# Tuning a minibinder for a putative Se/S carrier protein

The target is the putative Se/S carrier protein-like domain-containing protein from Gammaproteobacteria.

Target sequence: MEEFLFLFHSTVGVVQTRKLLQASGVSFRVADIPRTLRGGCGLCIRLQCPPGTEQQWVLPGATQAIYRCEGEAFEQVAVYASSPG

Starting minibinder, 68 residues: SRRERDERFARRVVRIVLAEFDRRGASPSFRKAARRFARAFADEISREGEDYTVEEAAQIAIEIISDL

Modelled complex:
């Protein structure tokens, strides 16, 4: 189990992803984005899952980035465009 | 007009959210933060063309604000 931090392009993306996580029973919380990170909507989701399984919570168009959390440090795992068009 | 419709949607969402937190005895500063979030969320729904009802948007906002 490791902690991952998801950033979103918009608040709607936070809501959509939260709904999926609630249904799955994954341990998560909605939080303000840490000051060392920059994101689109000011909120993030932190979740606990086995490494490599975090990709299943990506929503195209909604997820902006994923970081692996290590204490107060964050390692970028992925970045996504807002509108693949 | 679309702008008038979007404004009515946002005001209704905010009204429901604030009524709930007033019932919970929220502090003035928490209430202000709740209003700010509810308004931004409603405006974003309108901007993105999502089809949430007033009731759905308000309930979702209440759930998120409660978790913070």
């Amino acid at each position: 189990m490791e902690e991952f931090l998801f950033l979103f392009h918009s608040t709607v993306g936070v809501v959509q992803t939260r709904k999926l996580l609630q249904a799955s029973g994954v341990s998560f919380r909605v939080a303000d984005i840490p000051r060392t990170l920059r994101g689109g909507c000011g909120l993030c989701i932190r979740l606990q899952c086995p490494p490599g399984t975090e990709q299943q919570w990506v929503l195209p168009g909604a997820t902006q980035a994923i970081y692996r959390c290590e204490g107060e440090a964050f390692e970028q795992v992925a970045v996504y465009a807002s509108s693949p068009g | 007009s679309r702008r008038e419709r979007d404004e009515r949607f946002a005001r209704r969402v905010v009204r429901i959210v604030l009524a709930e937190f007033d019932r919970r005895g929220a502090s003035p500063s928490f209430r202000k933060a709740a209003r700010r979030f509810a308004r931004a969320f409603a405006d974003e729904i309108s901007r993105e063309g999502e089809d949430y009802t007033v009731e759905e948007a308000a309930q979702i906002a209440i759930e998120i604000i409660s978790d913070l």

Nothing here is measured in a lab: the structures are computed, and each effect is judged from the predicted interface.

## The surface around target Thr11 and Val15

Round 1 makes the replacement F37N in the binder's second helix. Following it, the target is predicted to be bound far worse than by the starting design. Binder Phe37 rests against target Thr11 and Leu43, but with Asn37 the binder has no reliable placement on the target. Asparagine is smaller and much more polar than phenylalanine, so it probably cannot cover those side chains as the ring does. The start remains the running best.

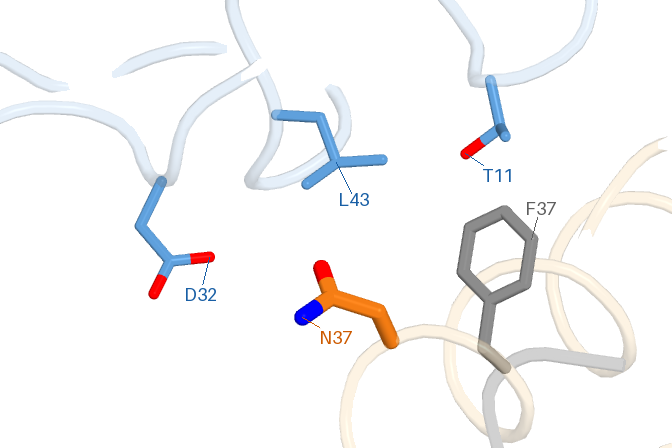
F37N beside target Thr11, Asp32 and Leu43, with the old side chain in gray, the new one in orange and target residues in blue. The close-ups each come from a single predicted structure, whose polar contacts are dashed; some don't hold up in repeat predictions, and the text doesn't count them.

Round 2 tries I64V in the third helix, and predicted binding rises. Binder Ile64 lies against target Val15 and Arg18, whereas Val64, one carbon smaller, only grazes target Val14, Val15, Arg18, Val30 and Leu43. Nearby, binder Asp67 gains contact with target Val30. One reading is that the smaller side chain lets the end of the helix settle more comfortably. Val64 is carried forward.

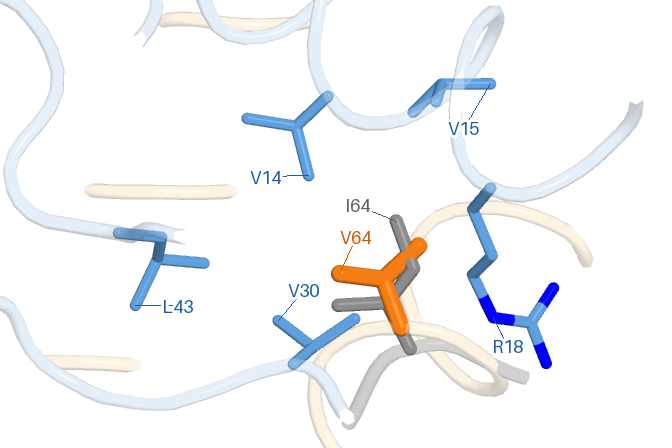
I64V among target Val14, Val15, Arg18, Val30 and Leu43.

In round 3, F41H leaves the binder's modelled hold on the target far looser than that of the running best. Binder Phe41, a helical turn from Phe37, covers target Thr11, Val12 and Val15, while its backbone hydrogen-bonds to Thr11. With His41, no dependable complex emerges. Histidine keeps a flat ring, but a smaller and more polar one, which probably suits the two valines poorly. Phe41 stays.

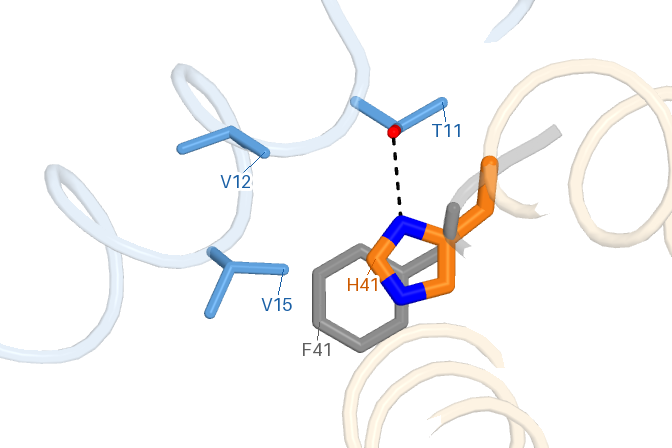
F41H with target Thr11, Val12 and Val15.

## The binder's loop and tail

In round 4's E50L variant, predicted recognition of the target is better. Binder Glu50, in the loop between the second and third helices, only brushes target Val12 and Gln16. Leu50 makes firmer contact with Val12. A charged carboxylate is a poor partner for valine, so the gain plausibly comes from matching one nonpolar surface with another. Leu50 joins the running best.

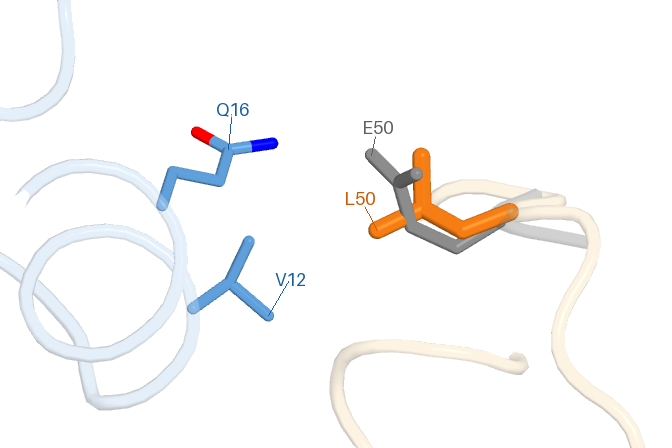
E50L near target Val12 and Gln16.

Round 5 makes L68I at the binder's C-terminus, and the binding outlook is likely neutral. Leu68 touches target Val30, Ala31 and Leu43, while Ile68, which branches closer to the backbone, keeps only Leu43. The lost contacts carry no evident cost, suggesting that the tail's exact fit matters little. The running best keeps Leu68.

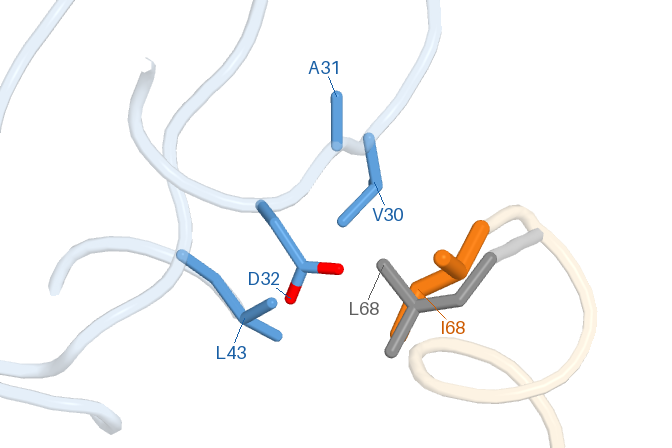
L68I alongside target Val30, Ala31, Asp32 and Leu43.

## The start of the target helix

Following E44R in round 6, the target is expected to be bound far worse than by the running best. Binder Glu44, in the second helix, sits against target Ser10, Thr11 and Val12. It hydrogen-bonds to the backbone of Thr11 and Val12 and to the Thr11 side chain. Arg44 leaves the binder's position uncertain. The first turn of a helix exposes backbone NH groups that welcome an acceptor, and arginine, a long, positive donor, is presumably a mismatch for them. The replacement is dropped.

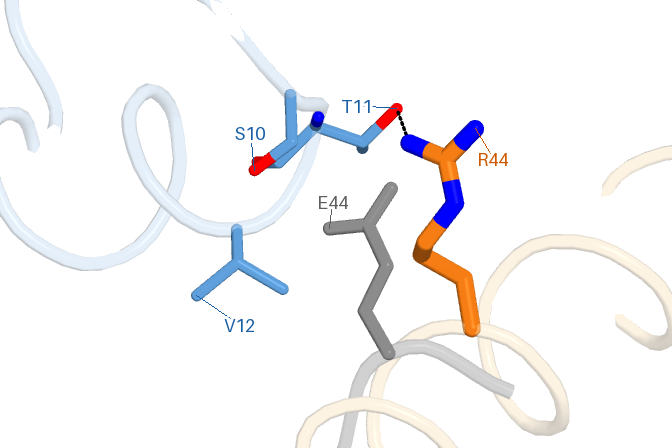
E44R next to target Ser10, Thr11 and Val12.

Round 7 tries E44D at the same position, and modelled binding rises sharply. Asp44 keeps the contact with target Ser10 and the hydrogen bonds to Thr11's backbone and side chain, but gives up Val12. Binder Glu48 now hydrogen-bonds to target Ser10 and leans on Val12, while binder Leu68 loses target Ala31. The shorter acid may cap the target helix from a distance that better suits its neighbours. Asp44 is carried forward.

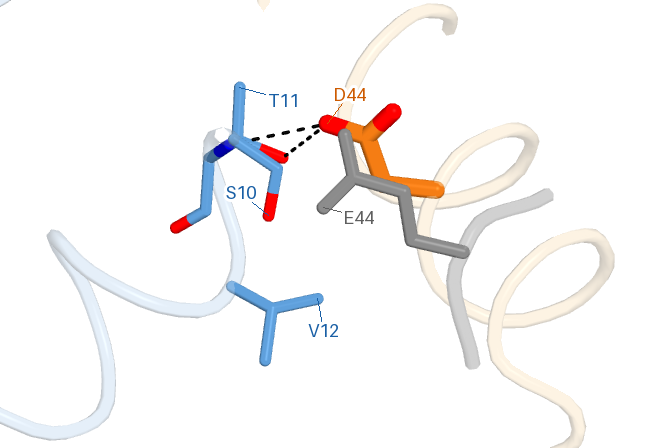
E44D with target Ser10, Thr11 and Val12.

## The third helix and its surroundings

In round 8, I60D leaves the predicted hold on the target about as it was. Binder Ile60 touches target Val15, and Asp60 keeps that contact while adding a salt bridge to target Lys19. Binder Phe37 and Val64 also pick up target Val15, and binder Asp67 comes to rest against target Arg18. These additions do not explain the flat result, although exposed salt bridges often gain little because water already satisfies both charges. The running best is unchanged.

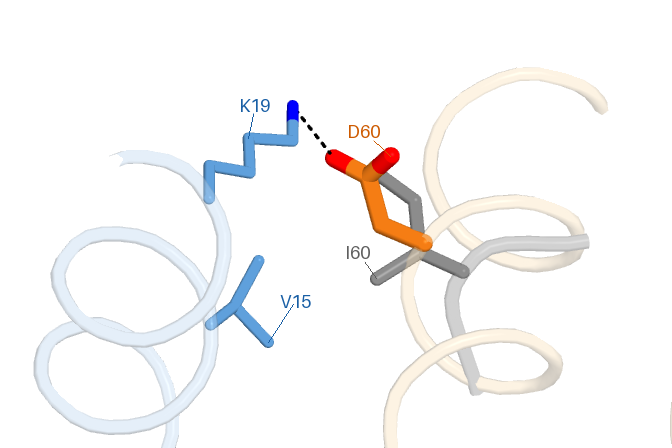
I60D facing target Val15 and Lys19.

In round 9's I60V variant, computed recognition of the target is essentially intact. Val60 touches target Val15 just as Ile60 does, though binder Val64 loses contact with target Arg18. With isoleucine, aspartate and valine all faring alike, position 60 appears tolerant. Ile60 stays in the running best.

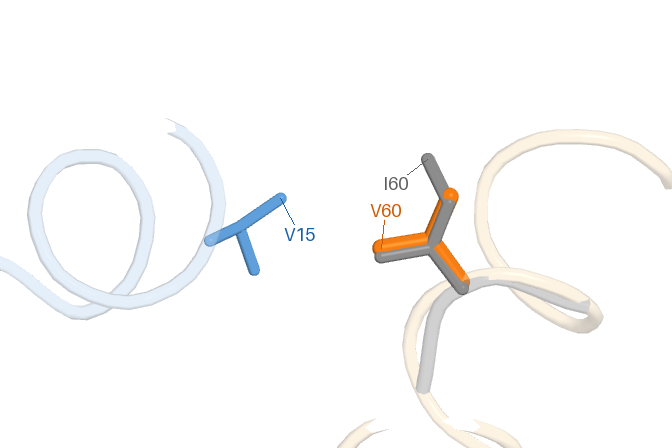
I60V beside target Val15.

Round 10 combines E48K, I60D, E63D and L68Q, and the predicted binding outlook is positive. In the second helix, Lys48 keeps Glu48's contact with target Val12 but loses the hydrogen bond to Ser10. In the third, Asp60 again touches target Val15 and pairs with Lys19, while Asp63 lies against target Arg18 without Glu63's salt bridge. Gln68 retains the leucine's contacts with target Val30 and Leu43.

Elsewhere, binder Phe37 gains target Val15, and binder Val64 gains target Val14 and Val15. Closer central packing might contribute, but I60D alone brings similar contacts with no improvement, and no single replacement can take the credit. All four enter the running best.

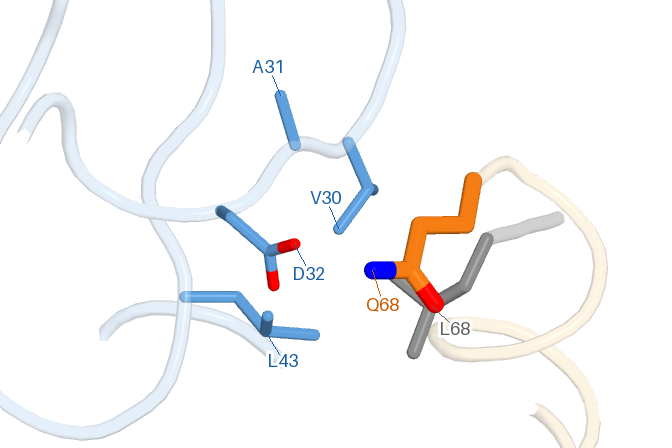
L68Q with target Val30, Ala31, Asp32 and Leu43.

## The aromatic pair and the target strand

Following F37W, F41A, L50V and D63L in round 11, the target is predicted to be bound far worse. In the running best, binder Phe37 and Phe41 together cover target Thr11, Val12, Val14, Val15 and Leu43. Binder Leu50 meets target Val12, and binder Asp63 meets target Arg18. The variant has no trustworthy docked arrangement to compare. Enlarging one ring while removing the other could spoil the central fit, but the four effects cannot be separated. None is kept.

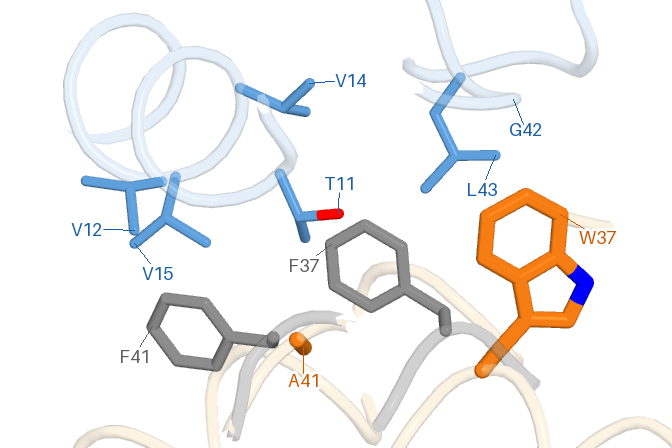
F37W and F41A amid target Thr11, Val12, Val14, Val15, Gly42 and Leu43.

Round 12 tries F41N, D44T, D60E and Q68T, and computed binding drops steeply. Again the binder cannot be placed with confidence. The variant removes both the ring that covers target Val12 and Val15 and the carboxylate that bonds to target Thr11. It also alters the partners of target Lys19, at position 60, and of target Val30 and Leu43, at position 68. Earlier single replacements make positions 41 and 44 the main suspects, without settling the matter. The running best stands.

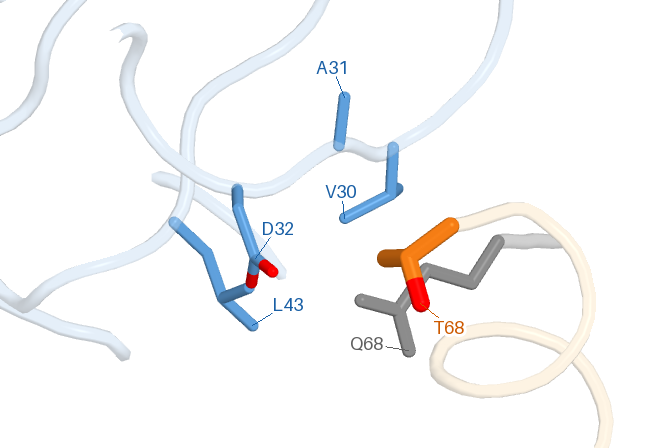
Q68T near target Val30, Ala31, Asp32 and Leu43.

In round 13, F37Y, L50F, D67E and Q68Y leave the modelled hold on the target much looser. Tyr37 hydrogen-bonds to the backbone of target Thr11 and still touches Thr11 and Leu43, but loses Val14 and Val15. Phe50 stays on target Val12, while binder Lys48 comes off it. Glu67 keeps the contacts with target Phe28 and Val30, including the backbone hydrogen bond to Val30, yet meets Arg18 without a salt bridge.

At the tail, Tyr68 keeps target Leu43 and trades Val30 for Ala31 and a hydrogen bond to Asp32. The lost central packing and charge pairing may outweigh the new hydrogen bonds, though no one replacement can be blamed. The set is discarded.

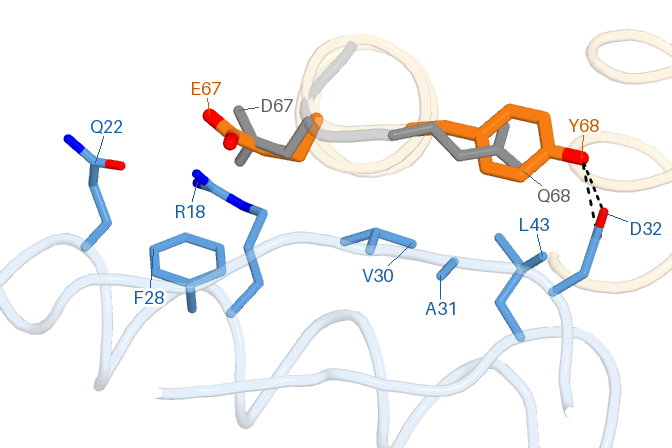
D67E and Q68Y with target Arg18, Gln22, Phe28, Val30, Ala31, Asp32 and Leu43.

In round 14's variant, carrying Y52F, D60E, V64I and D67W, predicted recognition is far poorer. Binder Tyr52 skims target Val15 and Lys19, whereas Phe52 makes no lasting contact. Glu60 and Ile64 keep their predecessors' partners. Trp67 touches target Arg18, Gln22 and Val30, but loses the Arg18 salt bridge, the Phe28 contact and the backbone hydrogen bond to Val30. Binder Phe37 also loses target Val15.

A bulky ring in place of a small acid is a plausible cause, but V64I also undoes the favorable replacement of round 2, so the cost may be shared. Nothing is carried forward.

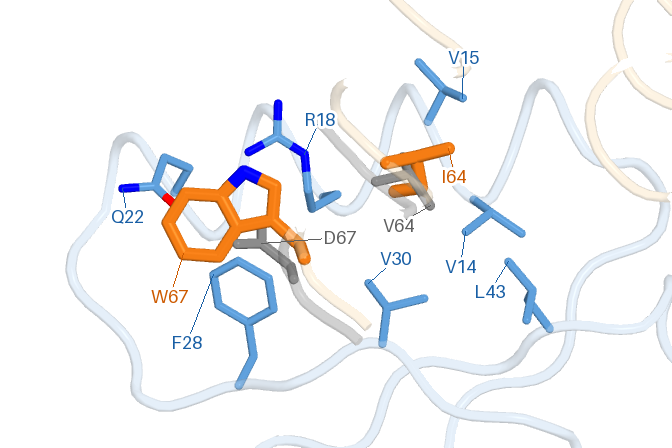
V64I and D67W among target Val14, Val15, Arg18, Gln22, Phe28, Val30 and Leu43.

## Polar positions around the central patch

Round 15 makes Y52E in the binder's loop, and the binding outlook is likely neutral. Tyr52's glancing contacts with target Val15 and Lys19 give way to a glutamate with no consistent partner, despite the lysine's opposite charge. This position seems to contribute little to the interface. Tyr52 stays.

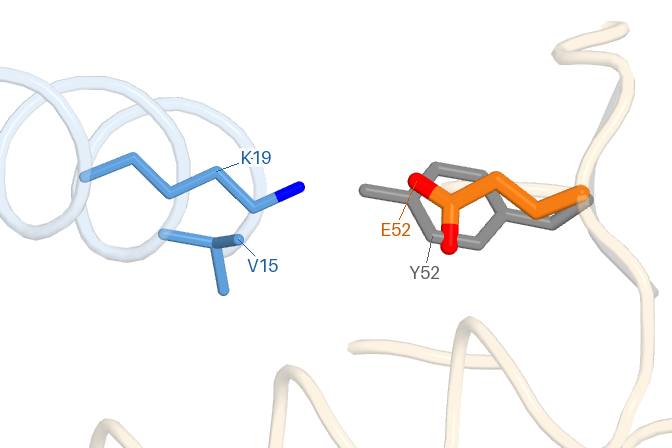
Y52E near target Val15 and Lys19.

Following D44H in round 16, the target is expected to be bound far worse than by the running best. His44 touches target Ser10 and Val12 but lacks Asp44's hydrogen bonds to Thr11, and binder Lys48 loses target Val12. Together with the arginine and glutamate results, this suggests that the site needs a carboxylate, preferably on a short side chain, and that filling the space is not enough. Asp44 is retained.

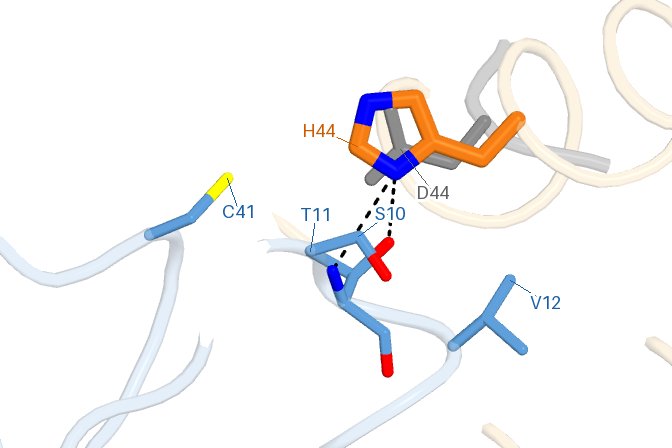
D44H beside target Ser10, Thr11, Val12 and Cys41.

Round 17 tries Q68Y alone, and predicted binding holds steady. Tyr68 keeps the glutamine's contacts with target Val30 and Leu43, adds Ala31 and Asp32, and hydrogen-bonds to Asp32. The backbone of binder Asp63 also gains a hydrogen bond to target Arg18. The extra contacts bring no clear benefit, as fits a forgiving tail, and Q68Y by itself is unlikely to explain the drop in round 13. Gln68 stays.

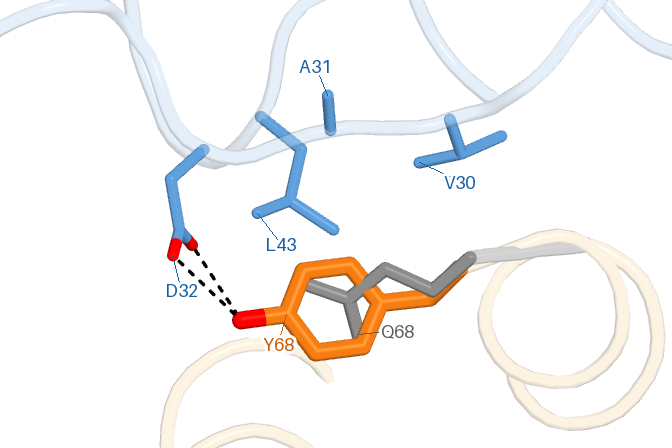
Q68Y alongside target Val30, Ala31, Asp32 and Leu43.

## The whole interface

The best design overall is the one from round 10, carrying E44D, E48K, E50L, I60D, E63D, I64V and L68Q. It is predicted to bind far better than the start, and its interface is modelled with confidence.

Final sequence: SRRERDERFARRVVRIVLAEFDRRGASPSFRKAARRFARAFADDISRKGLDYTVEEAAQDAIDVISDQ

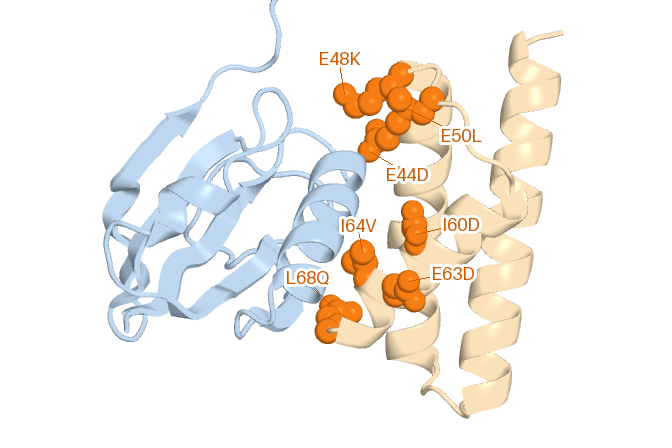
The final complex, with the target in pale blue, the binder in pale orange and side chains that differ from the start as orange spheres.

The predictions favor a nonpolar centre, with phenylalanines at binder positions 37 and 41 covering target Thr11, Val12, Val14, Val15 and Leu43. Beside them, compact valine does better than isoleucine at position 64, and leucine does better than glutamate at position 50, against target Val12.

They also favor a short acid at binder position 44, hydrogen-bonded to Thr11 where the target helix begins. Binder Asp67 looks worth keeping for its salt bridge to target Arg18 and its fit against the strand at Phe28 and Val30, although it is only ever replaced in combination. Binder positions 52, 60 and 68 tolerate the single replacements tried, while Lys48 and Asp63 are supported only as part of a group.

What the predictions most clearly disfavor is a smaller, more polar side chain in place of either central phenylalanine, and arginine or histidine at position 44. Protect those sites before adding contacts at the edges, where an extra salt bridge or hydrogen bond need not improve predicted binding.